# Nanobody design against a Flavobacteriaceae toxin

The site on this Flavobacteriaceae toxin posed a problem of mixed chemistry. Its largely helical surface set leucine, isoleucine, valine and tyrosine beside serine, threonine, lysine and histidine, so a binder had to cover nonpolar surface without paying too much to strip water from polar groups.

Target sequence: MGNYKLSSRATVDISDIYMYGINKFGVKLSKSYVLELHQNLNLLIKHKELWRPAFYIKNGLFKYSYKSHIIFFVEDEHFVFISRILHKTMDFRSHL

Starting nanobody (VHH): QVQLQESGGGLVAAGGSLRLSCAASGNIFTILTTGWYRQAPGKERELVASIGIFGETGYADSVKGRFTISRDNAKNTVYLAMASLKPEDTAVYYCAASRLYIPGDLELFARADHYWGQGTQVTVSS

Folding the sequences together gives this model.
């Protein structure tokens, strides 16, 4: 059983997603989306078969897609380190 | 604006228990993480526990196993249940809230901007 940790940038990414969602869709839908992201972070640590390599960006980097966002992470000895959570339309190389 | 109101402090004998409450009002939808700090006389303020909006918790080693942070979303209230209290737990306890989602990571939470409560005194007699 593994755990995950958010990088400082990933905490900002989630907060930005939340605030964007409030402005665009309202509090209820934005909170639901962030809850779903949280749930998917917990799922990906339990299910390595969901991991996709992103080695073309950075050696050892993995990705997992959820709706409009891609979760980028690396595996550590004892946990999964969430590097960034970026919108799928972004240039990932400039953010990683 | 967010307002935080602490309550539940007081005088308690060593080995006793107290439960602190932090009620949030105002623009509460911006709060994603809440924490409890304490400050003893002549000491720097210390973050002792945090909780995210989905229930993720973190604790300082000095209180782990004795303090429990929890939340009641219906009441917009975060609690700190303190058990097995020691004289060194004597301090003013402050509720703090952040608009950043920082589940269980006290170090990151301590670096964020906070909304602050006014504090509630906890005194543990020997």
């Amino acid at each position: 059983m593994g755990n995950y940790k958010l990088s400082s940038r990933a905490t900002v990414d989630i907060s930005d997603i939340y605030m964007y969602g409030i402005n665009k869709f309202g509090v209820k839908l934005s909170k639901s989306y962030v809850l779903e992201l949280h749930q998917n972070l917990n799922l990906l640590i339990k299910h390595k078969e969901l991991w996709r390599p992103a080695f073309y960006i950075k050696n050892g980097l993995f990705k997992y897609s959820y709706k409009s966002h891609i979760i980028f992470f690396v595996e550590d000895e004892h946990f999964v380190f969430i590097s960034r959570i970026l919108h799928k339309t972004m240039d990932f190389r400039s953010h990683l | 604006q967010v307002q935080l109101q602490e309550s539940g402090g007081g005088l308690v004998a060593a080995g006793g228990s107290l439960r602190l409450s932090c009620a949030a009002s105002g623009n509460i939808f911006t709060i994603l993480t809440t924490g409890w700090y304490r400050q003893a006389p002549g000491k720097e303020r210390e973050l002792v526990a945090s909780i995210g909006i989905f229930g993720e918790t973190g604790y300082a080693d000095s209180v782990k196993g004795r303090f429990t942070i929890s939340r009641d979303n219906a009441k917009n209230t975060v609690y700190l249940a303190m058990a097995s209290l020691k004289p060194e737990d004597t301090a003013v306890y402050y509720c703090a809230a952040s608009r950043l989602y920082i589940p269980g990571d006290l170090e990151l939470f301590a670096r964020a901007d906070h909304y602050w409560g006014q504090g509630t005194q906890v005194t543990v007699s020997s």

Residues are numbered sequentially along each chain, not by an antibody scheme. Every structure and effect on binding was computed, not measured. Each round altered the parent, meaning the best design up to that point.

1. Ile102Arg, in the binder's CDR3, made the modelled interaction much weaker. Isoleucine had rested against target Thr11, whereas the arginine variant could not be placed reliably. A long, charged side chain probably suited this small contact poorly, and the starting design remained the parent.

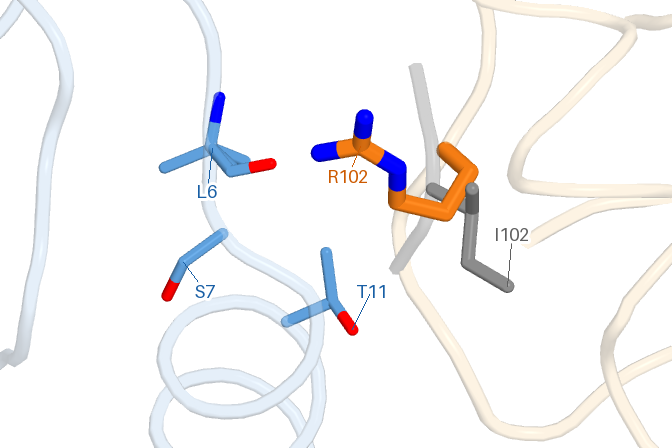
Ile102Arg is shown near target Leu6, Ser7 and Thr11, with the old side chain gray, the new one orange and target residues blue. The close-ups each come from a single predicted structure, whose polar contacts are dashed; only those that persist from model to model count as bonds in the text.

2. With Glu56Gln in CDR2, the nanobody was predicted to bind better. Glutamate had packed against target His38 and hydrogen-bonded to it, while glutamine kept only the packing in this model. The contacts did not explain the gain, though a neutral amide may have been cheaper to shield from water than a carboxylate. Gln56 was carried forward.

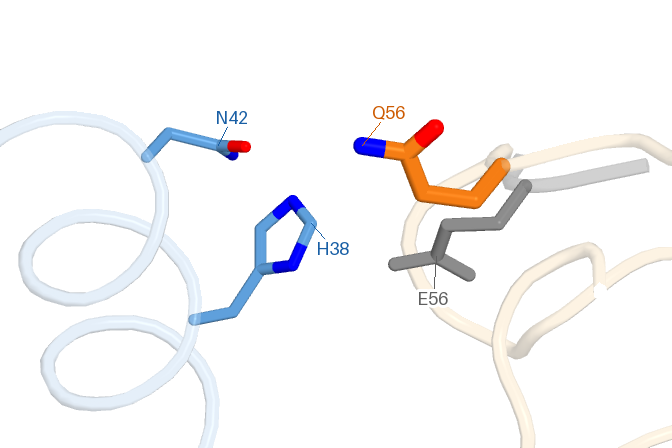
Glu56Gln is shown beside target His38 and Asn42.

3. Leu100His, in CDR3, weakened the modelled interaction and was dropped. Leucine's contact with target Val12 gave way to a hydrogen bond from histidine to target Ser15. The new polar bond apparently did not repay the lost hydrophobic packing.

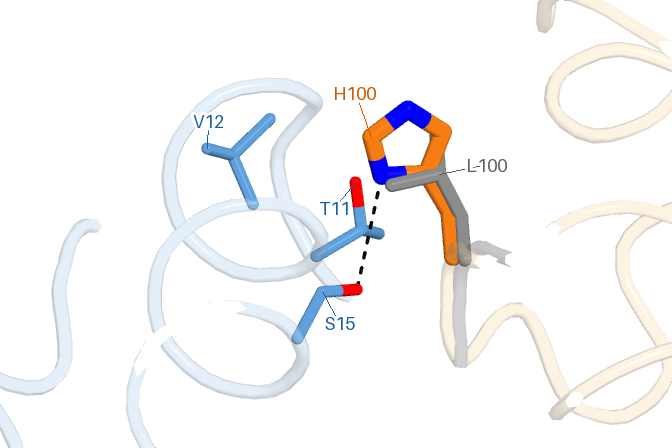
Leu100His is shown with target Thr11, Val12 and Ser15.

4. Leu32Met in CDR1 and Leu108Ser in CDR3 together gave far worse predicted binding. In the parent, Leu32 had touched target Ser15 and Tyr18, and Leu108 had touched target Ser8 and Thr11. The variant had no dependable bound structure and was discarded, with neither substitution separately implicated.

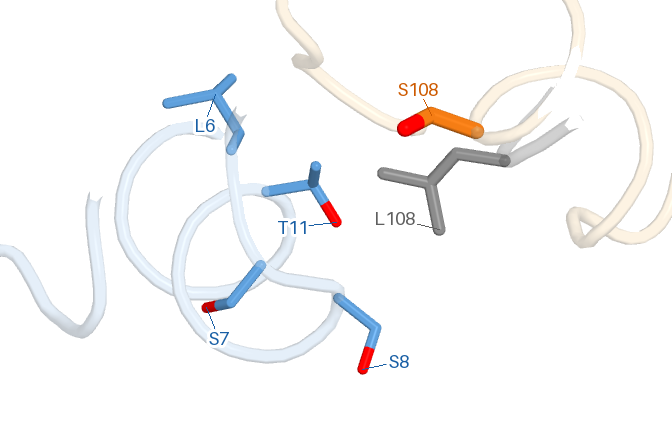
Leu108Ser, overlaid on the parent's pose, is shown near target Leu6, Ser7, Ser8 and Thr11.

5. The modelled interaction became much stronger with Tyr101Phe in CDR3, which entered the parent. Tyrosine had packed against target Leu6 and Ile14, with a hydrogen bond to His38 and a backbone hydrogen bond to Ser15. Phenylalanine lay against Ile14 and His38 with neither bond. Elsewhere, binder Ile53, Leu100 and Pro103 gained contacts with target Lys31, Thr11 and Tyr4, respectively. Removing the hydroxyl may have let the ring and its loop settle better into largely nonpolar surroundings.

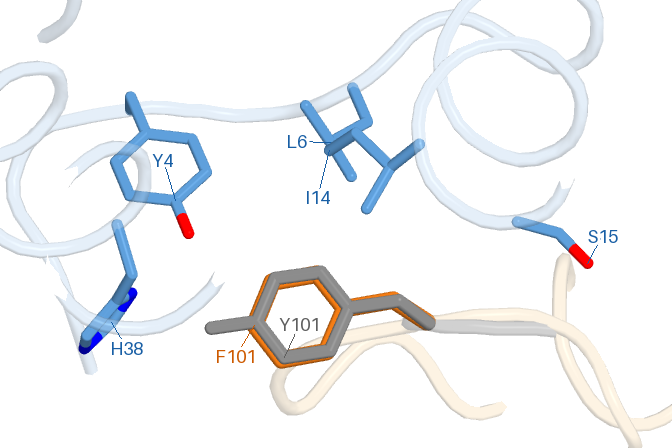
Tyr101Phe is shown among target Tyr4, Leu6, Ile14, Ser15 and His38.

6. Phe29Asp in CDR1, paired with Ile53Leu in CDR2, improved predicted binding, and both were kept. Aspartate retained the backbone hydrogen bond to target Tyr18 and the contact with Val27 but no longer reached Ile22. Leucine met target Lys31 as isoleucine had. Binder Leu32 gained packing against target Ser15, and binder Phe101 recovered the Leu6 contact and backbone bond to Ser15. Meanwhile, binder Arg99 lost its backbone bond to Ser15, and binder Leu100 left target Thr11. The gain could not be assigned to either substitution alone.

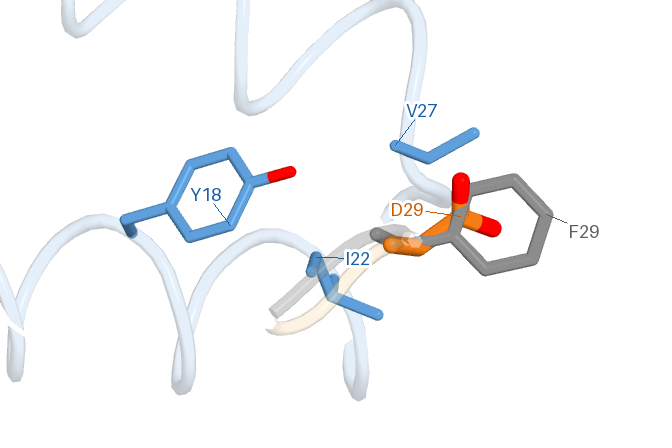
Phe29Asp is shown with target Tyr18, Ile22 and Val27.

7. The Leu53Gln variant was predicted to bind worse and was set aside. Leucine had lain against target Lys31, which glutamine only grazed. Binder Leu32, Phe54 and Phe101 also lost their respective contacts with target Ser15, Lys31 and Leu6. A nonpolar side chain was probably the better partner for the lysine's hydrocarbon stem.

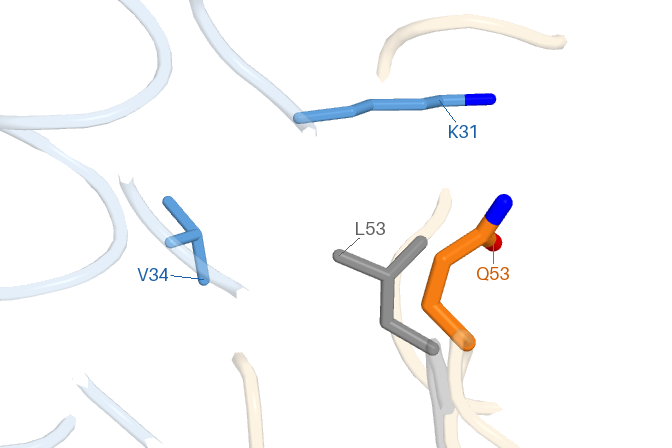
Leu53Gln is shown beside target Lys31 and Val34.

8. Phe54Met, in CDR2, left the modelled interaction weaker than the parent's. The ring had spanned target Lys31, Val34, Leu35 and His38. Methionine kept all but Lys31, and binder Phe101 lost touch with His38. A flexible hydrophobic chain seemed an incomplete replacement for a broad, flat ring.

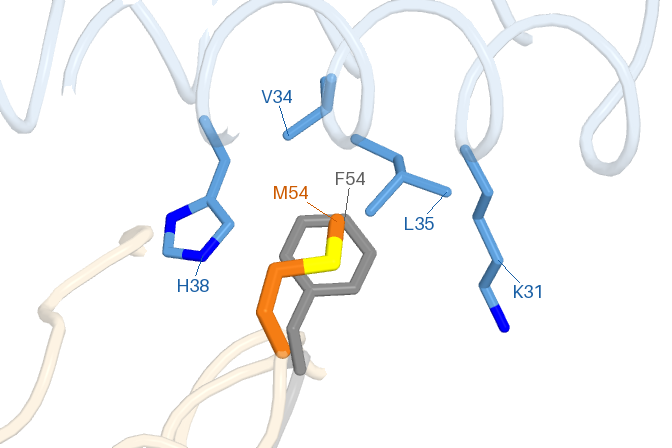
Phe54Met is shown against target Lys31, Val34, Leu35 and His38.

9. At the same position, Phe54Gln made predicted binding far worse. Glutamine reached target Leu35 and His38 but neither Lys31 nor Val34, and binder Pro103 lost target Tyr4. New contacts from binder Leu53 to target Leu35 and from binder Arg99 to target Ser15 did not compensate. An amide was presumably poor cover for this hydrophobic patch, and Phe54 stayed.

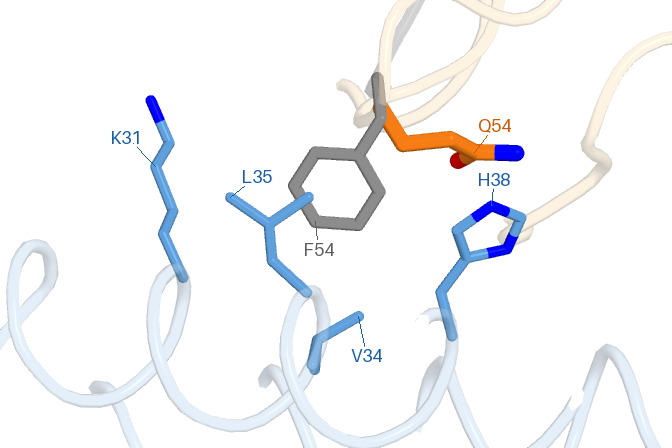
Phe54Gln is shown against target Lys31, Val34, Leu35 and His38.

10. Combining Leu32Tyr with Arg99Leu in CDR3 greatly weakened the modelled interaction. Leu32 had fitted against target Ser15 and Tyr18, while Arg99 had only brushed Ser15. The bulkier tyrosine may have crowded the helix, but no trustworthy pose emerged to show the cause. Neither substitution was kept.

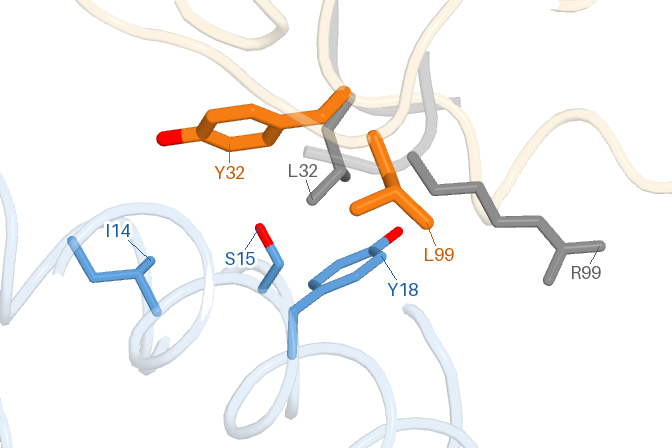
Leu32Tyr and Arg99Leu, overlaid on the parent's pose, are shown with target Ile14, Ser15 and Tyr18.

11. A variant carrying Arg99Val and Leu108Tyr was predicted to bind far worse, so the parent stood. Arg99 had been at the margin of target Ser15, and Leu108 had rested on target Ser8. With the variant's placement uncertain, the effect of lost charge could not be told from that of added bulk.

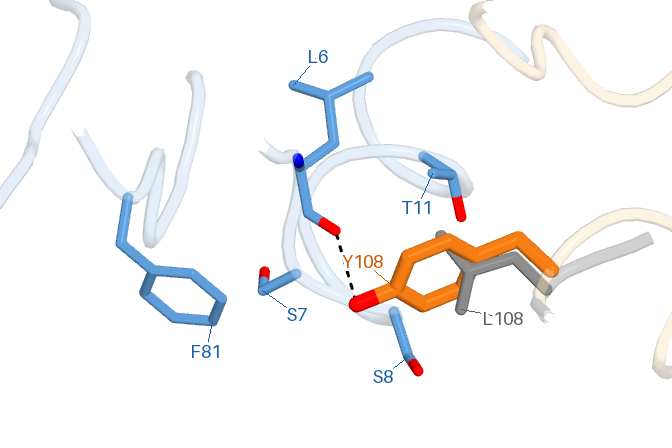
Leu108Tyr is shown near target Leu6, Ser7, Ser8, Thr11 and Phe81.

12. Gln56Tyr with Phe101Leu produced a much weaker modelled interaction and was rejected. In this parent, Gln56 both touched and hydrogen-bonded to target His38. Phe101 contacted target Leu6, Ile14, Val34 and His38 and made its backbone bond to Ser15. The variant found no reliable orientation, perhaps because both neighbours of His38 changed shape at once.

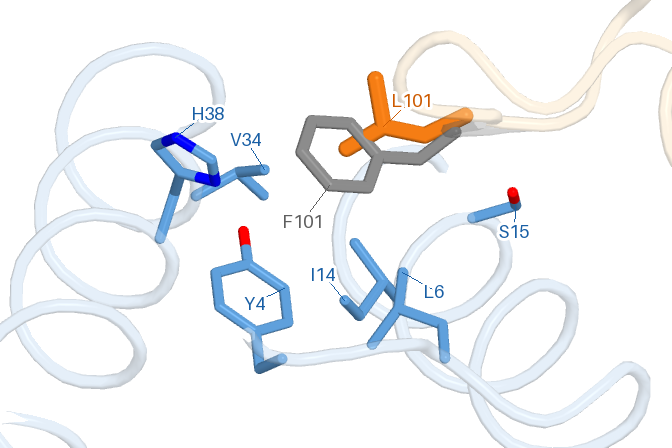
Phe101Leu is shown among target Tyr4, Leu6, Ile14, Ser15, Val34 and His38.

13. Predicted binding worsened with Phe54Tyr and Pro103Val, and neither was retained. Tyrosine hydrogen-bonded to the backbone of target Lys31 and Leu35 and still packed against Val34, Leu35 and His38. Valine kept proline's contact with target Tyr4 but not with Leu6. Binder Leu53 lost Lys31, and binder Leu100 replaced Ile102 against target Thr11. The added bonds seemingly did not offset the disturbed packing, though either substitution could have been responsible.

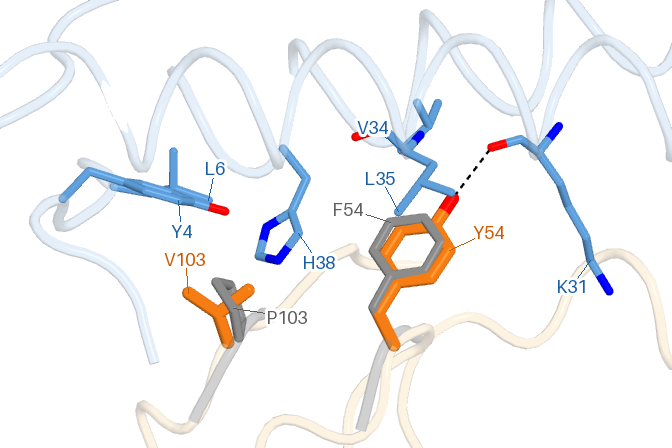
Phe54Tyr and Pro103Val are shown with target Tyr4, Leu6, Lys31, Val34, Leu35 and His38.

14. Leu32Tyr, this time with Ile102Phe, made the modelled interaction far weaker. Leu32 had met target Ser15 and Tyr18, and Ile102 had met target Thr11, but the variant's contacts could not be established. One or both rings may have been too large, and the parent was unchanged.

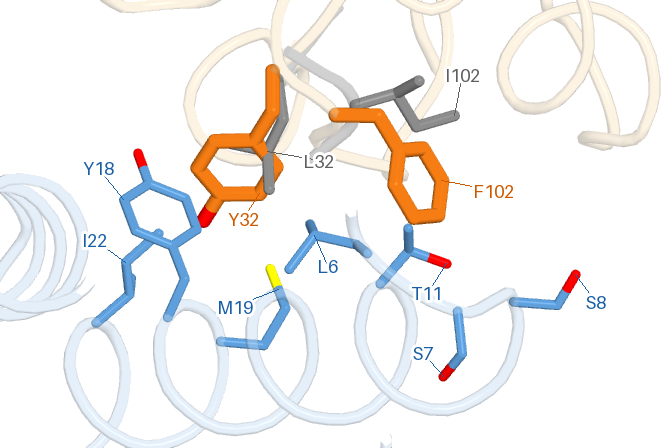
Leu32Tyr and Ile102Phe, overlaid on the parent's pose, are shown with target residues including Leu6, Thr11, Tyr18 and Met19.

15. With Phe54Asn, the nanobody was predicted to bind much worse. Asparagine touched and hydrogen-bonded to target His38 but abandoned Lys31, Val34 and Leu35. Binder Leu53 picked up Val34 and Leu35, binder Gln56 lost His38, and the backbone bond to target Ser15 passed from binder Phe101 to Arg99. A small polar group apparently could not stand in for the ring, which was retained.

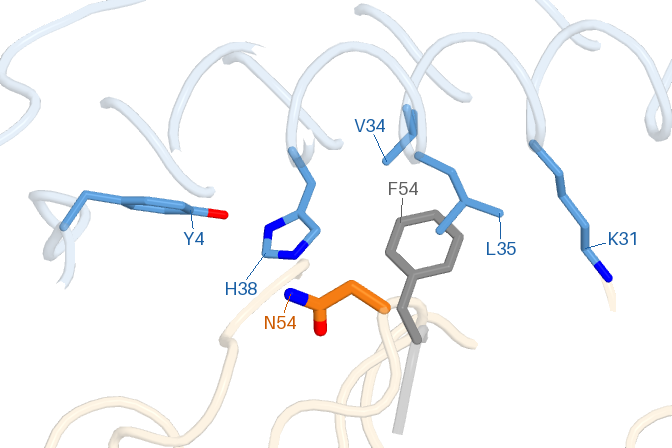
Phe54Asn is shown with target Tyr4, Lys31, Val34, Leu35 and His38.

16. Leu32Val weakened the modelled interaction and was not adopted. Valine kept leucine's contact with target Tyr18 but missed Ser15. Binder Asp29 and Gln56 lost their hydrogen bonds to target Tyr18 and His38, and binder Thr30 left target Met19. Binder Leu53 reached Tyr18 and binder Arg99 formed a salt bridge with target Asp16, yet the shorter side chain seemed to seat CDR1 less well.

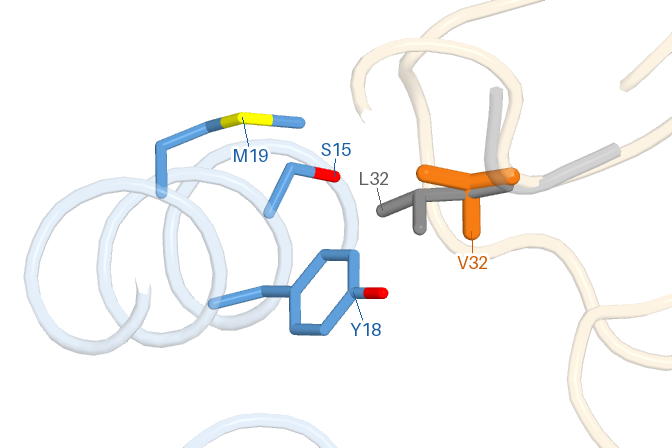
Leu32Val is shown beside target Ser15, Tyr18 and Met19.

The best design overall came from round 6 and carried Phe29Asp, Ile53Leu, Glu56Gln and Tyr101Phe. It was predicted to bind far better than the starting nanobody, with a confidently modelled interface.

Final sequence: QVQLQESGGGLVAAGGSLRLSCAASGNIDTILTTGWYRQAPGKERELVASIGLFGQTGYADSVKGRFTISRDNAKNTVYLAMASLKPEDTAVYYCAASRLFIPGDLELFARADHYWGQGTQVTVSS

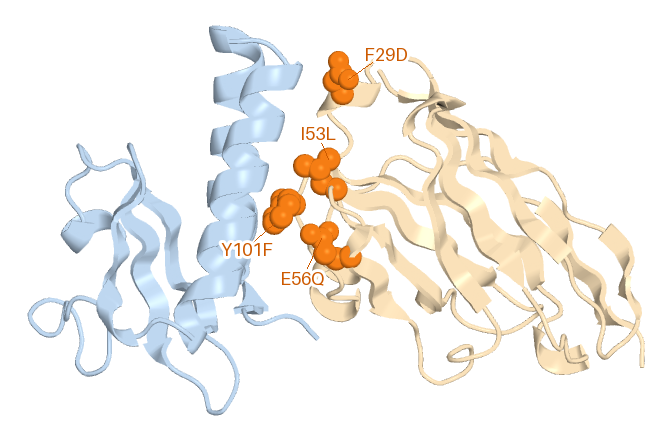
The whole final complex is shown with the target pale blue, the binder pale orange and the side chains that differ from the start as orange spheres.

The predictions favored an interface carried by two binder phenylalanines, both touching target His38. Phe54 covered target Lys31, Val34 and Leu35, where methionine did worse and amides far worse. Phe101 covered target Leu6, Ile14 and Val34, and did much better than tyrosine. Around these rings, the models preferred neutral glutamine to glutamate at binder position 56, along with leucine at 32, 53 and 100 and isoleucine at 102. Binder Asp29, Arg99, Pro103 and Leu108 were changed only in pairs, so their individual needs remained unresolved.

The predictions disfavored polar or charged replacements at binder positions 53, 54, 100 and 102, as well as a shorter side chain at 32. Pairs that introduced an aromatic ring at 32, 56, 102 or 108 also fared badly. Overall, they favored preserving well-fitted nonpolar packing over trading it for a new hydrogen bond or salt bridge.